The target is a bacterial JAB domain-containing protein. Its binding site spans two helical stretches and their neighbouring loops, where nonpolar side chains lie among several acidic ones.

Target sequence: MKDLFDYYEGEQERCGLIIDGAIFETPNVHPDPKEGFEIDAADVVRYIDQIEGIWHTHPGASSVLSGADKAYMEMWPDVSHFIVGLEGITEYKVENGVVLDANHIPR

Starting design, an 86-residue minibinder: MERRLSPEERKRRFESIFERFVNHAERILSSEGEVSREAVLEVIDLAQEYIRLYREYAAENDLKEFVEQFREMREYFRRLREKLLQ

This is the structural model for those sequences.
Amino acid sequence: MKDLFDYYEGEQERCGLIIDGAIFETPNVHPDPKEGFEIDAADVVRYIDQIEGIWHTHPGASSVLSGADKAYMEMWPDVSHFIVGLEGITEYKVENGVVLDANHIPR
Amino acid sequence: MERRLSPEERKRRFESIFERFVNHAERILSSEGEVSREAVLEVIDLAQEYIRLYREYAAENDLKEFVEQFREMREYFRRLREKLLQ
Repeated sequence: MKDLFDYYEGEQERCGLIIDGAIFETPNVHPDPKEGFEIDAADVVRYIDQIEGIWHTHPGASSVLSGADKAYMEMWPDVSHFIVGLEGITEYKVENGVVLDANHIPR
Repeated sequence: MERRLSPEERKRRFESIFERFVNHAERILSSEGEVSREAVLEVIDLAQEYIRLYREYAAENDLKEFVEQFREMREYFRRLREKLLQ
């Protein structure tokens, strides 16, 4: 997933899906895209059985999850979650309702 | 500035959104006629509202109460996709 670094650009959070091992960017439809991300629900439904991961970027910040990120990940326990930050990419997984650091790729 | 909801107001709001989501999803899934994409998008918008509300109050939420509801919504998404591909 090092290719997620190519999406670390701009002042707004970017987001998307991992489908069949490939990065798929989706529009960030959050009302305040500098402060959060939201994947268009139509894309979620279209790809629901194919989603392997969900990713987003933290412009100007680390790959450490926020409280809002943690809540989002808890709602999606069956996929990998990736946050792209200044220092690297952190992968999070959910096991038995608990969000855990699963991997880290330094920049 | 929007007023923050009390715990009881949040619970009613979550329950209302989830109830509306299920009612609309079941209506679409039980339909014998052509399924409107607009109707499906309305159901999806309810799920988005649910997620947005949950994230807004993340530090204050009891996670166990809402994880099950979202899991059910994801199952409805799978069923809705299957219906649309018919």

All structures and outcomes here are computed predictions, and none has been measured. Each round tests a binder mutation against the baseline, the best design so far.

The first round puts serine in place of Arg74, on the binder's third helix, and the predicted interaction is undermined. The arginine rests against the target's Trp76 and forms a salt bridge with its Asp78. The variant cannot be placed reliably, but serine is presumably too short for either job.

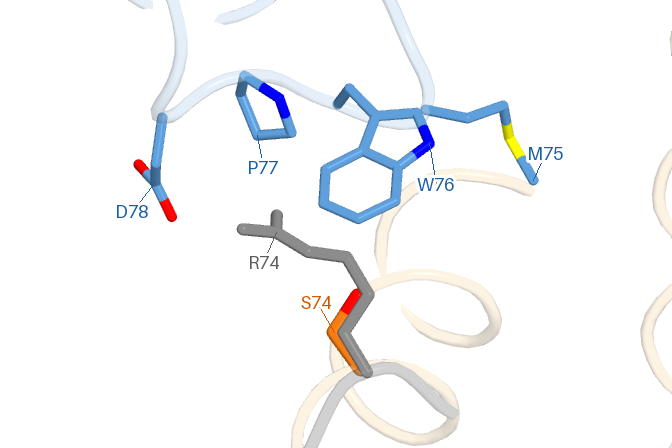
Serine (orange) in place of Arg74 (gray), overlaid on the baseline pose, with target residues Trp76 and Asp78 in blue. Each close-up shows one of several predicted models, with close polar atoms joined by dashes; only those that persist from model to model count as bonds in the text.

In terms of binding, glutamate in place of Tyr50 presumably makes the design inferior to the baseline. This tyrosine, on the second helix, lies against the target's Met75. No dependable pose emerges for the variant, though a charged carboxylate is likely a poor substitute for an aromatic ring beside methionine.

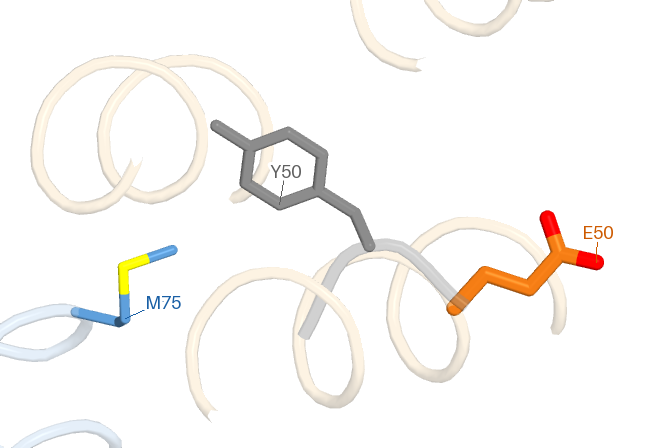
Glutamate in place of Tyr50, overlaid on the baseline pose beside target Met75.

Carrying aspartate in place of Tyr54, the design is predicted to be a weaker binder. One helical turn beyond Tyr50, this tyrosine covers the target's Ala71 and Met75 and hydrogen-bonds to its Glu74. Aspartate's position is uncertain, but it would remove the ring and could set one negative charge against another.

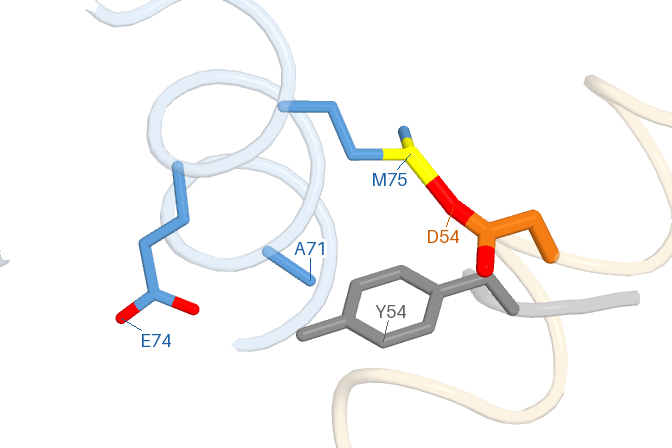
Aspartate in place of Tyr54, with target Ala71, Glu74 and Met75.

Modelling isoleucine in place of Arg81 suggests poorer binding. From the third helix, the arginine touches the target's Val45, hydrogen-bonds to the backbone of its Arg46 and pairs with its Asp49. The variant has no trustworthy pose, but an isoleucine side chain can supply neither polar interaction, which may explain the loss.

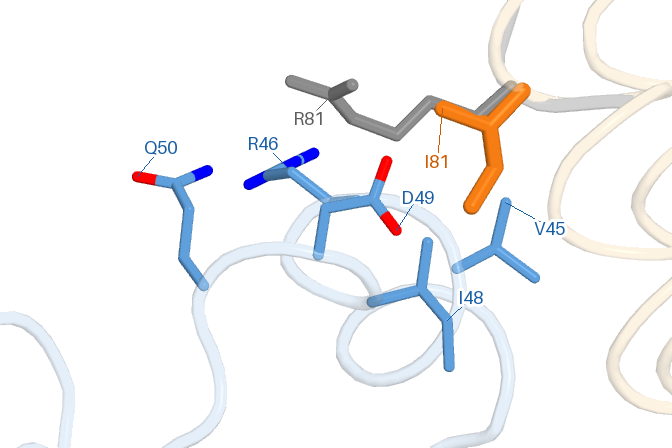
Isoleucine in place of Arg81, overlaid on the baseline pose near target Val45, Arg46 and Asp49.

With glutamate in place of Arg74, the binder is predicted to hold the target less tightly. Its placement is unresolved, but reversing the charge would put an acid near the target's Asp78. Like serine, glutamate probably suffers from lacking arginine's reach and positive charge.

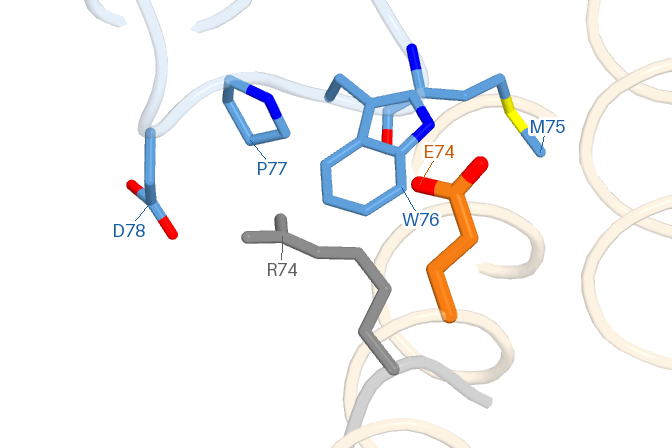
Glutamate in place of Arg74, overlaid on the baseline pose near target Trp76 and Asp78.

Due to aspartate in place of Arg81, the modelled interaction is weakened. Without a reliable pose, chemistry is the only guide: aspartate's side chain cannot donate a hydrogen bond to the target's backbone, and the target's Asp49 may repel it.

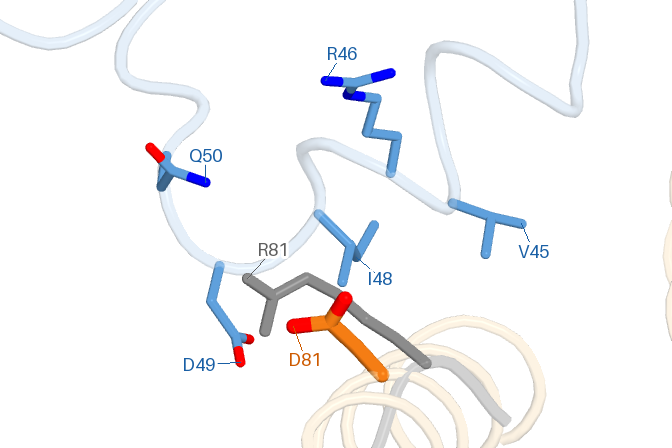
Aspartate in place of Arg81, with target Val45, Arg46 and Asp49.

Asparagine in place of Arg52 leaves expected binding on par with the baseline. The arginine, on the second helix, makes a salt bridge with the target's Glu38, which neutral asparagine cannot do. That pairing may contribute little, although the variant's uncertain pose limits the conclusion. The starting design remains the baseline.

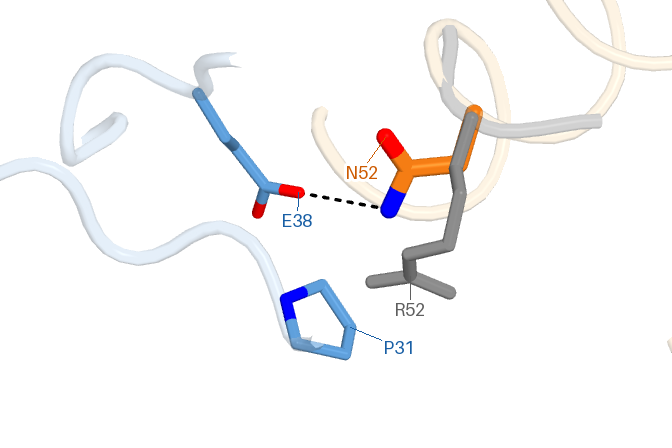
Asparagine in place of Arg52, with target Pro31 and Glu38.

Carrying asparagine in place of Gln48, the design is predicted to be a far stronger binder. The glutamine, on the second helix, touches the target's Glu38 and Ala41 and hydrogen-bonds to Glu38 and the Ile39 backbone. Asparagine, one carbon shorter, instead bonds to the target's Asp40 and Ala41 backbone while still resting on Ala41. The shorter amide seems to fit this stretch better.

The third helix gains packing too: binder Arg74 meets target Pro77, binder Phe77 meets target Trp76, and binder Arg81 meets target Ile48. Asn48 is carried forward in the new baseline.

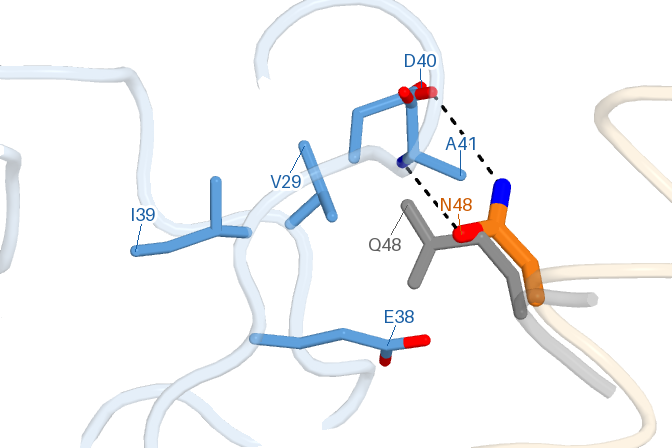
Asparagine in place of Gln48, with target Glu38, Ile39, Asp40 and Ala41.

Modelling leucine in place of Phe77 suggests much poorer binding. This third-helix ring sits among the target's Val44, Val45, Ile48 and Trp76. Leucine is also hydrophobic, yet the variant finds no convincing pose, so filling this patch may take a broader side chain.

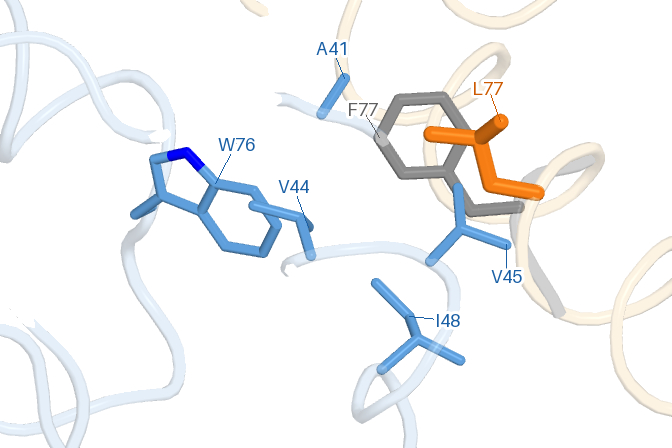
Leucine in place of Phe77, with target Val44, Val45, Ile48 and Trp76.

With leucine in place of Arg81, the binder is expected to bind far less tightly. In the current baseline, the arginine lies along the target's Val45, Arg46 and Ile48 and bonds to the Arg46 backbone. In the variant the binder shifts, leaving leucine only grazing the target's Ala68 and Ala71. Binder Arg74 loses its hydrogen bond to the target's Met75 backbone and its contact with Pro77, while binder Phe77 parts from target Val44. Position 81 may therefore help hold the helix in register.

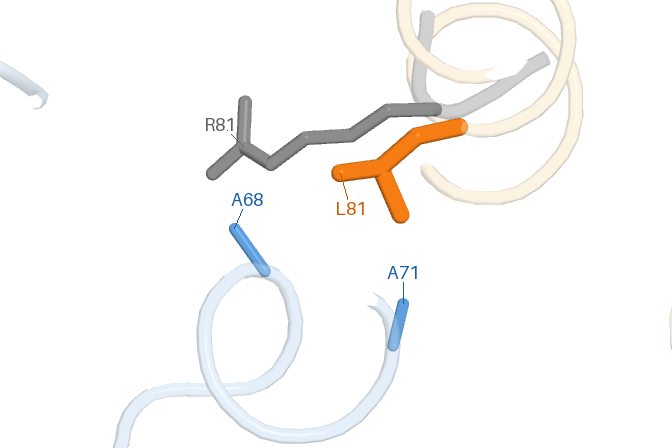
Leucine in place of Arg81, with the earlier binder overlaid on the new pose near target Ala68 and Ala71.

Due to tryptophan in place of Arg81, the computed interaction is severely undermined. No reliable arrangement emerges. The bulky, rigid ring probably cannot reproduce the backbone hydrogen bond that flexible arginine makes.

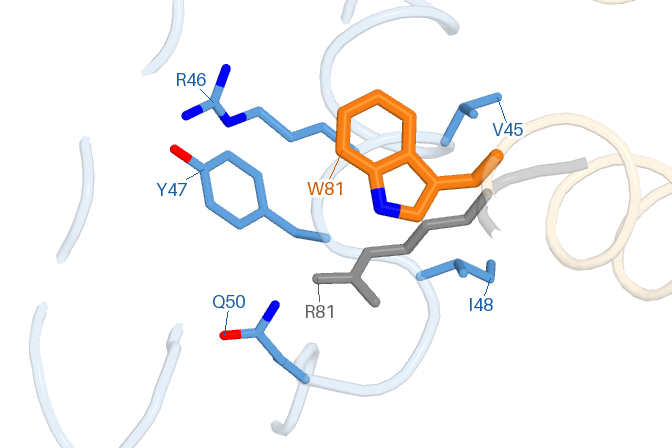
Tryptophan in place of Arg81, with target Val45, Arg46 and Ile48.

For predicted binding, lysine in place of Tyr54 makes the design far inferior to the baseline. A positive charge might seem suited to the target's Glu74, but the variant cannot be positioned with confidence. Since both charges fare badly here, the ring's packing against target Ala71 and Met75 is probably what matters.

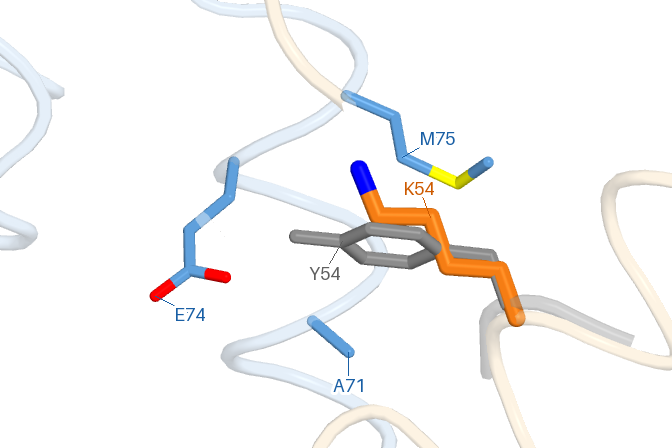
Lysine in place of Tyr54, overlaid on the baseline pose near target Ala71, Glu74 and Met75.

Carrying glutamate in place of Ile51, the design is predicted to bind more weakly. From the second helix, both side chains touch the target's Tyr72 and Met75, so the contacts alone do not explain it. One plausible cost is pulling a charged group out of water into nonpolar surroundings.

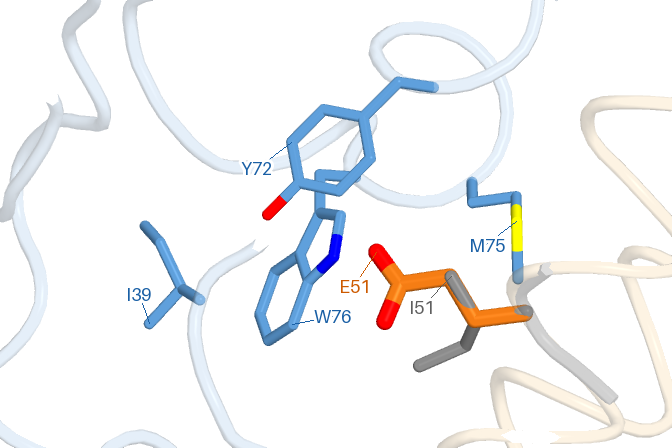
Glutamate in place of Ile51, with target Tyr72 and Met75.

Modelling leucine in place of Val67 suggests better binding. The valine, on the third helix, has no consistent contact with the target, whereas the longer leucine reaches its Glu74 and Met75. That seems to outweigh losses elsewhere: binder Phe77 leaves target Val44 and Ile48, and binder Arg81 leaves target Val45. Leu67 joins Asn48 in the baseline.

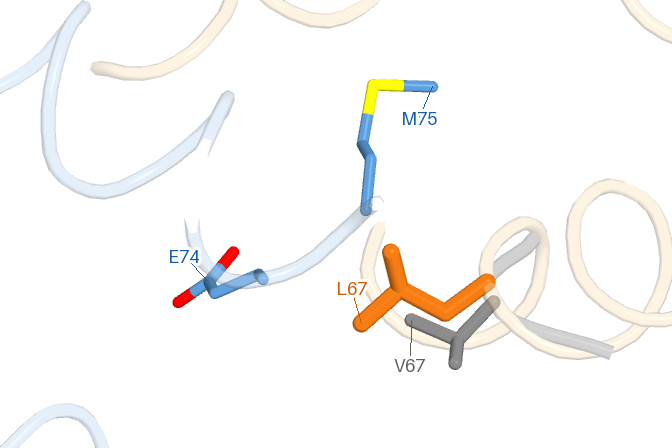
Leucine in place of Val67, with target Glu74 and Met75.

With valine in place of Arg55, the binder is predicted to bind more tightly. The arginine, on the second helix, leans on the target's Tyr72 and hydrogen-bonds to its Phe37 backbone. Valine gives up that bond but nestles against target Ala68, Ala71 and Tyr72, a surface that apparently suits a compact nonpolar group. Binder Ala59 now touches target Gly67, and binder Phe77 and Arg81 regain target Ile48 and Val45, respectively. Val55 is kept.

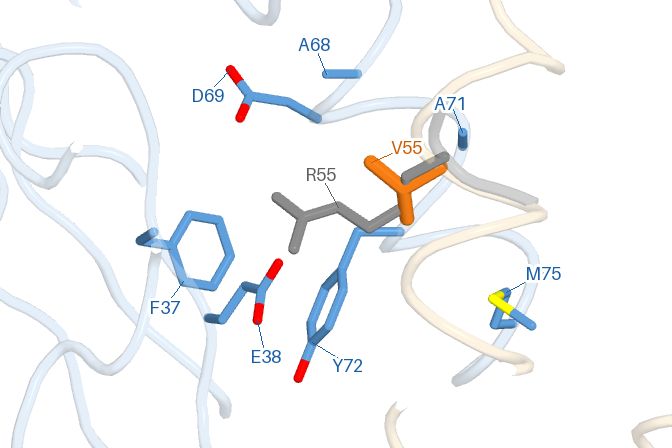
Valine in place of Arg55, with target Phe37, Ala68, Ala71 and Tyr72.

Serine in place of Arg81 leaves the predicted interaction essentially undisturbed. Arginine touches the target's Val45 and Ile48 and bonds to its Arg46 backbone; serine touches Val45 and bonds to that residue's backbone instead. Binder Glu82 also comes near the like-charged target Asp49. Keeping a backbone hydrogen bond may be what separates serine from the other replacements, though those were tried on earlier baselines. Arg81 stays.

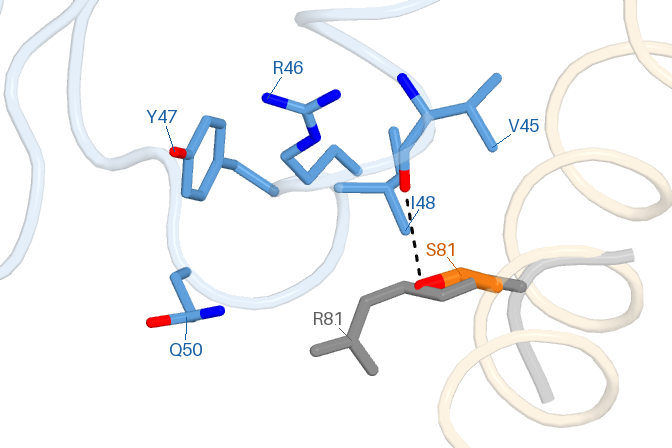
Serine in place of Arg81, with target Val45, Arg46 and Ile48.

The best design overall thus has asparagine in place of Gln48, valine in place of Arg55 and leucine in place of Val67. Its interface is modelled with confidence, and it is predicted to bind far better than the start.

Final sequence: MERRLSPEERKRRFESIFERFVNHAERILSSEGEVSREAVLEVIDLANEYIRLYVEYAAENDLKEFLEQFREMREYFRRLREKLLQ

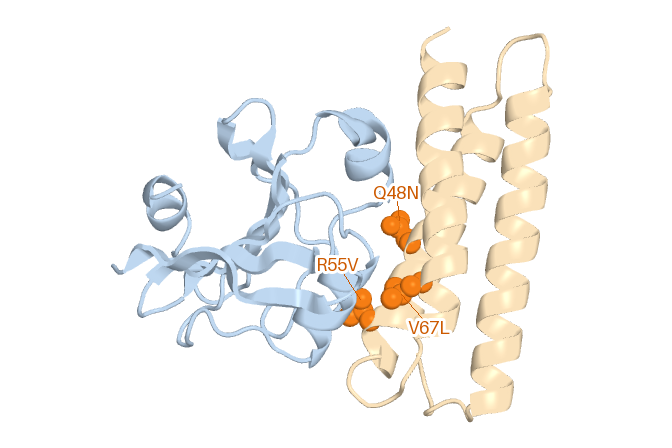
The final complex, with the target pale blue, the binder pale orange and the mutated side chains as orange spheres.

Against this target, the predictions favor a largely nonpolar face with well-placed hydrogen bonds. Binder Tyr50, Ile51, Tyr54, Leu67 and the untested Phe70 surround the target's Met75, with aromatic rings preferred at 50 and 54 and aliphatic chains at 51 and 67. Compact Val55 suits the target's alanines, and the broad ring of Phe77 spans the target's Val45, Ile48 and Trp76.

Among the binder's polar positions, the predictions favor a short amide at 48, arginine at 74, and a side chain at 81 that can hydrogen-bond to the target's backbone, while the salt bridge at 52 looks dispensable. They argue against acids at 50, 51, 54, 74 and 81, lysine at 54, smaller side chains at 74 and 77, and hydrophobic replacements at 81.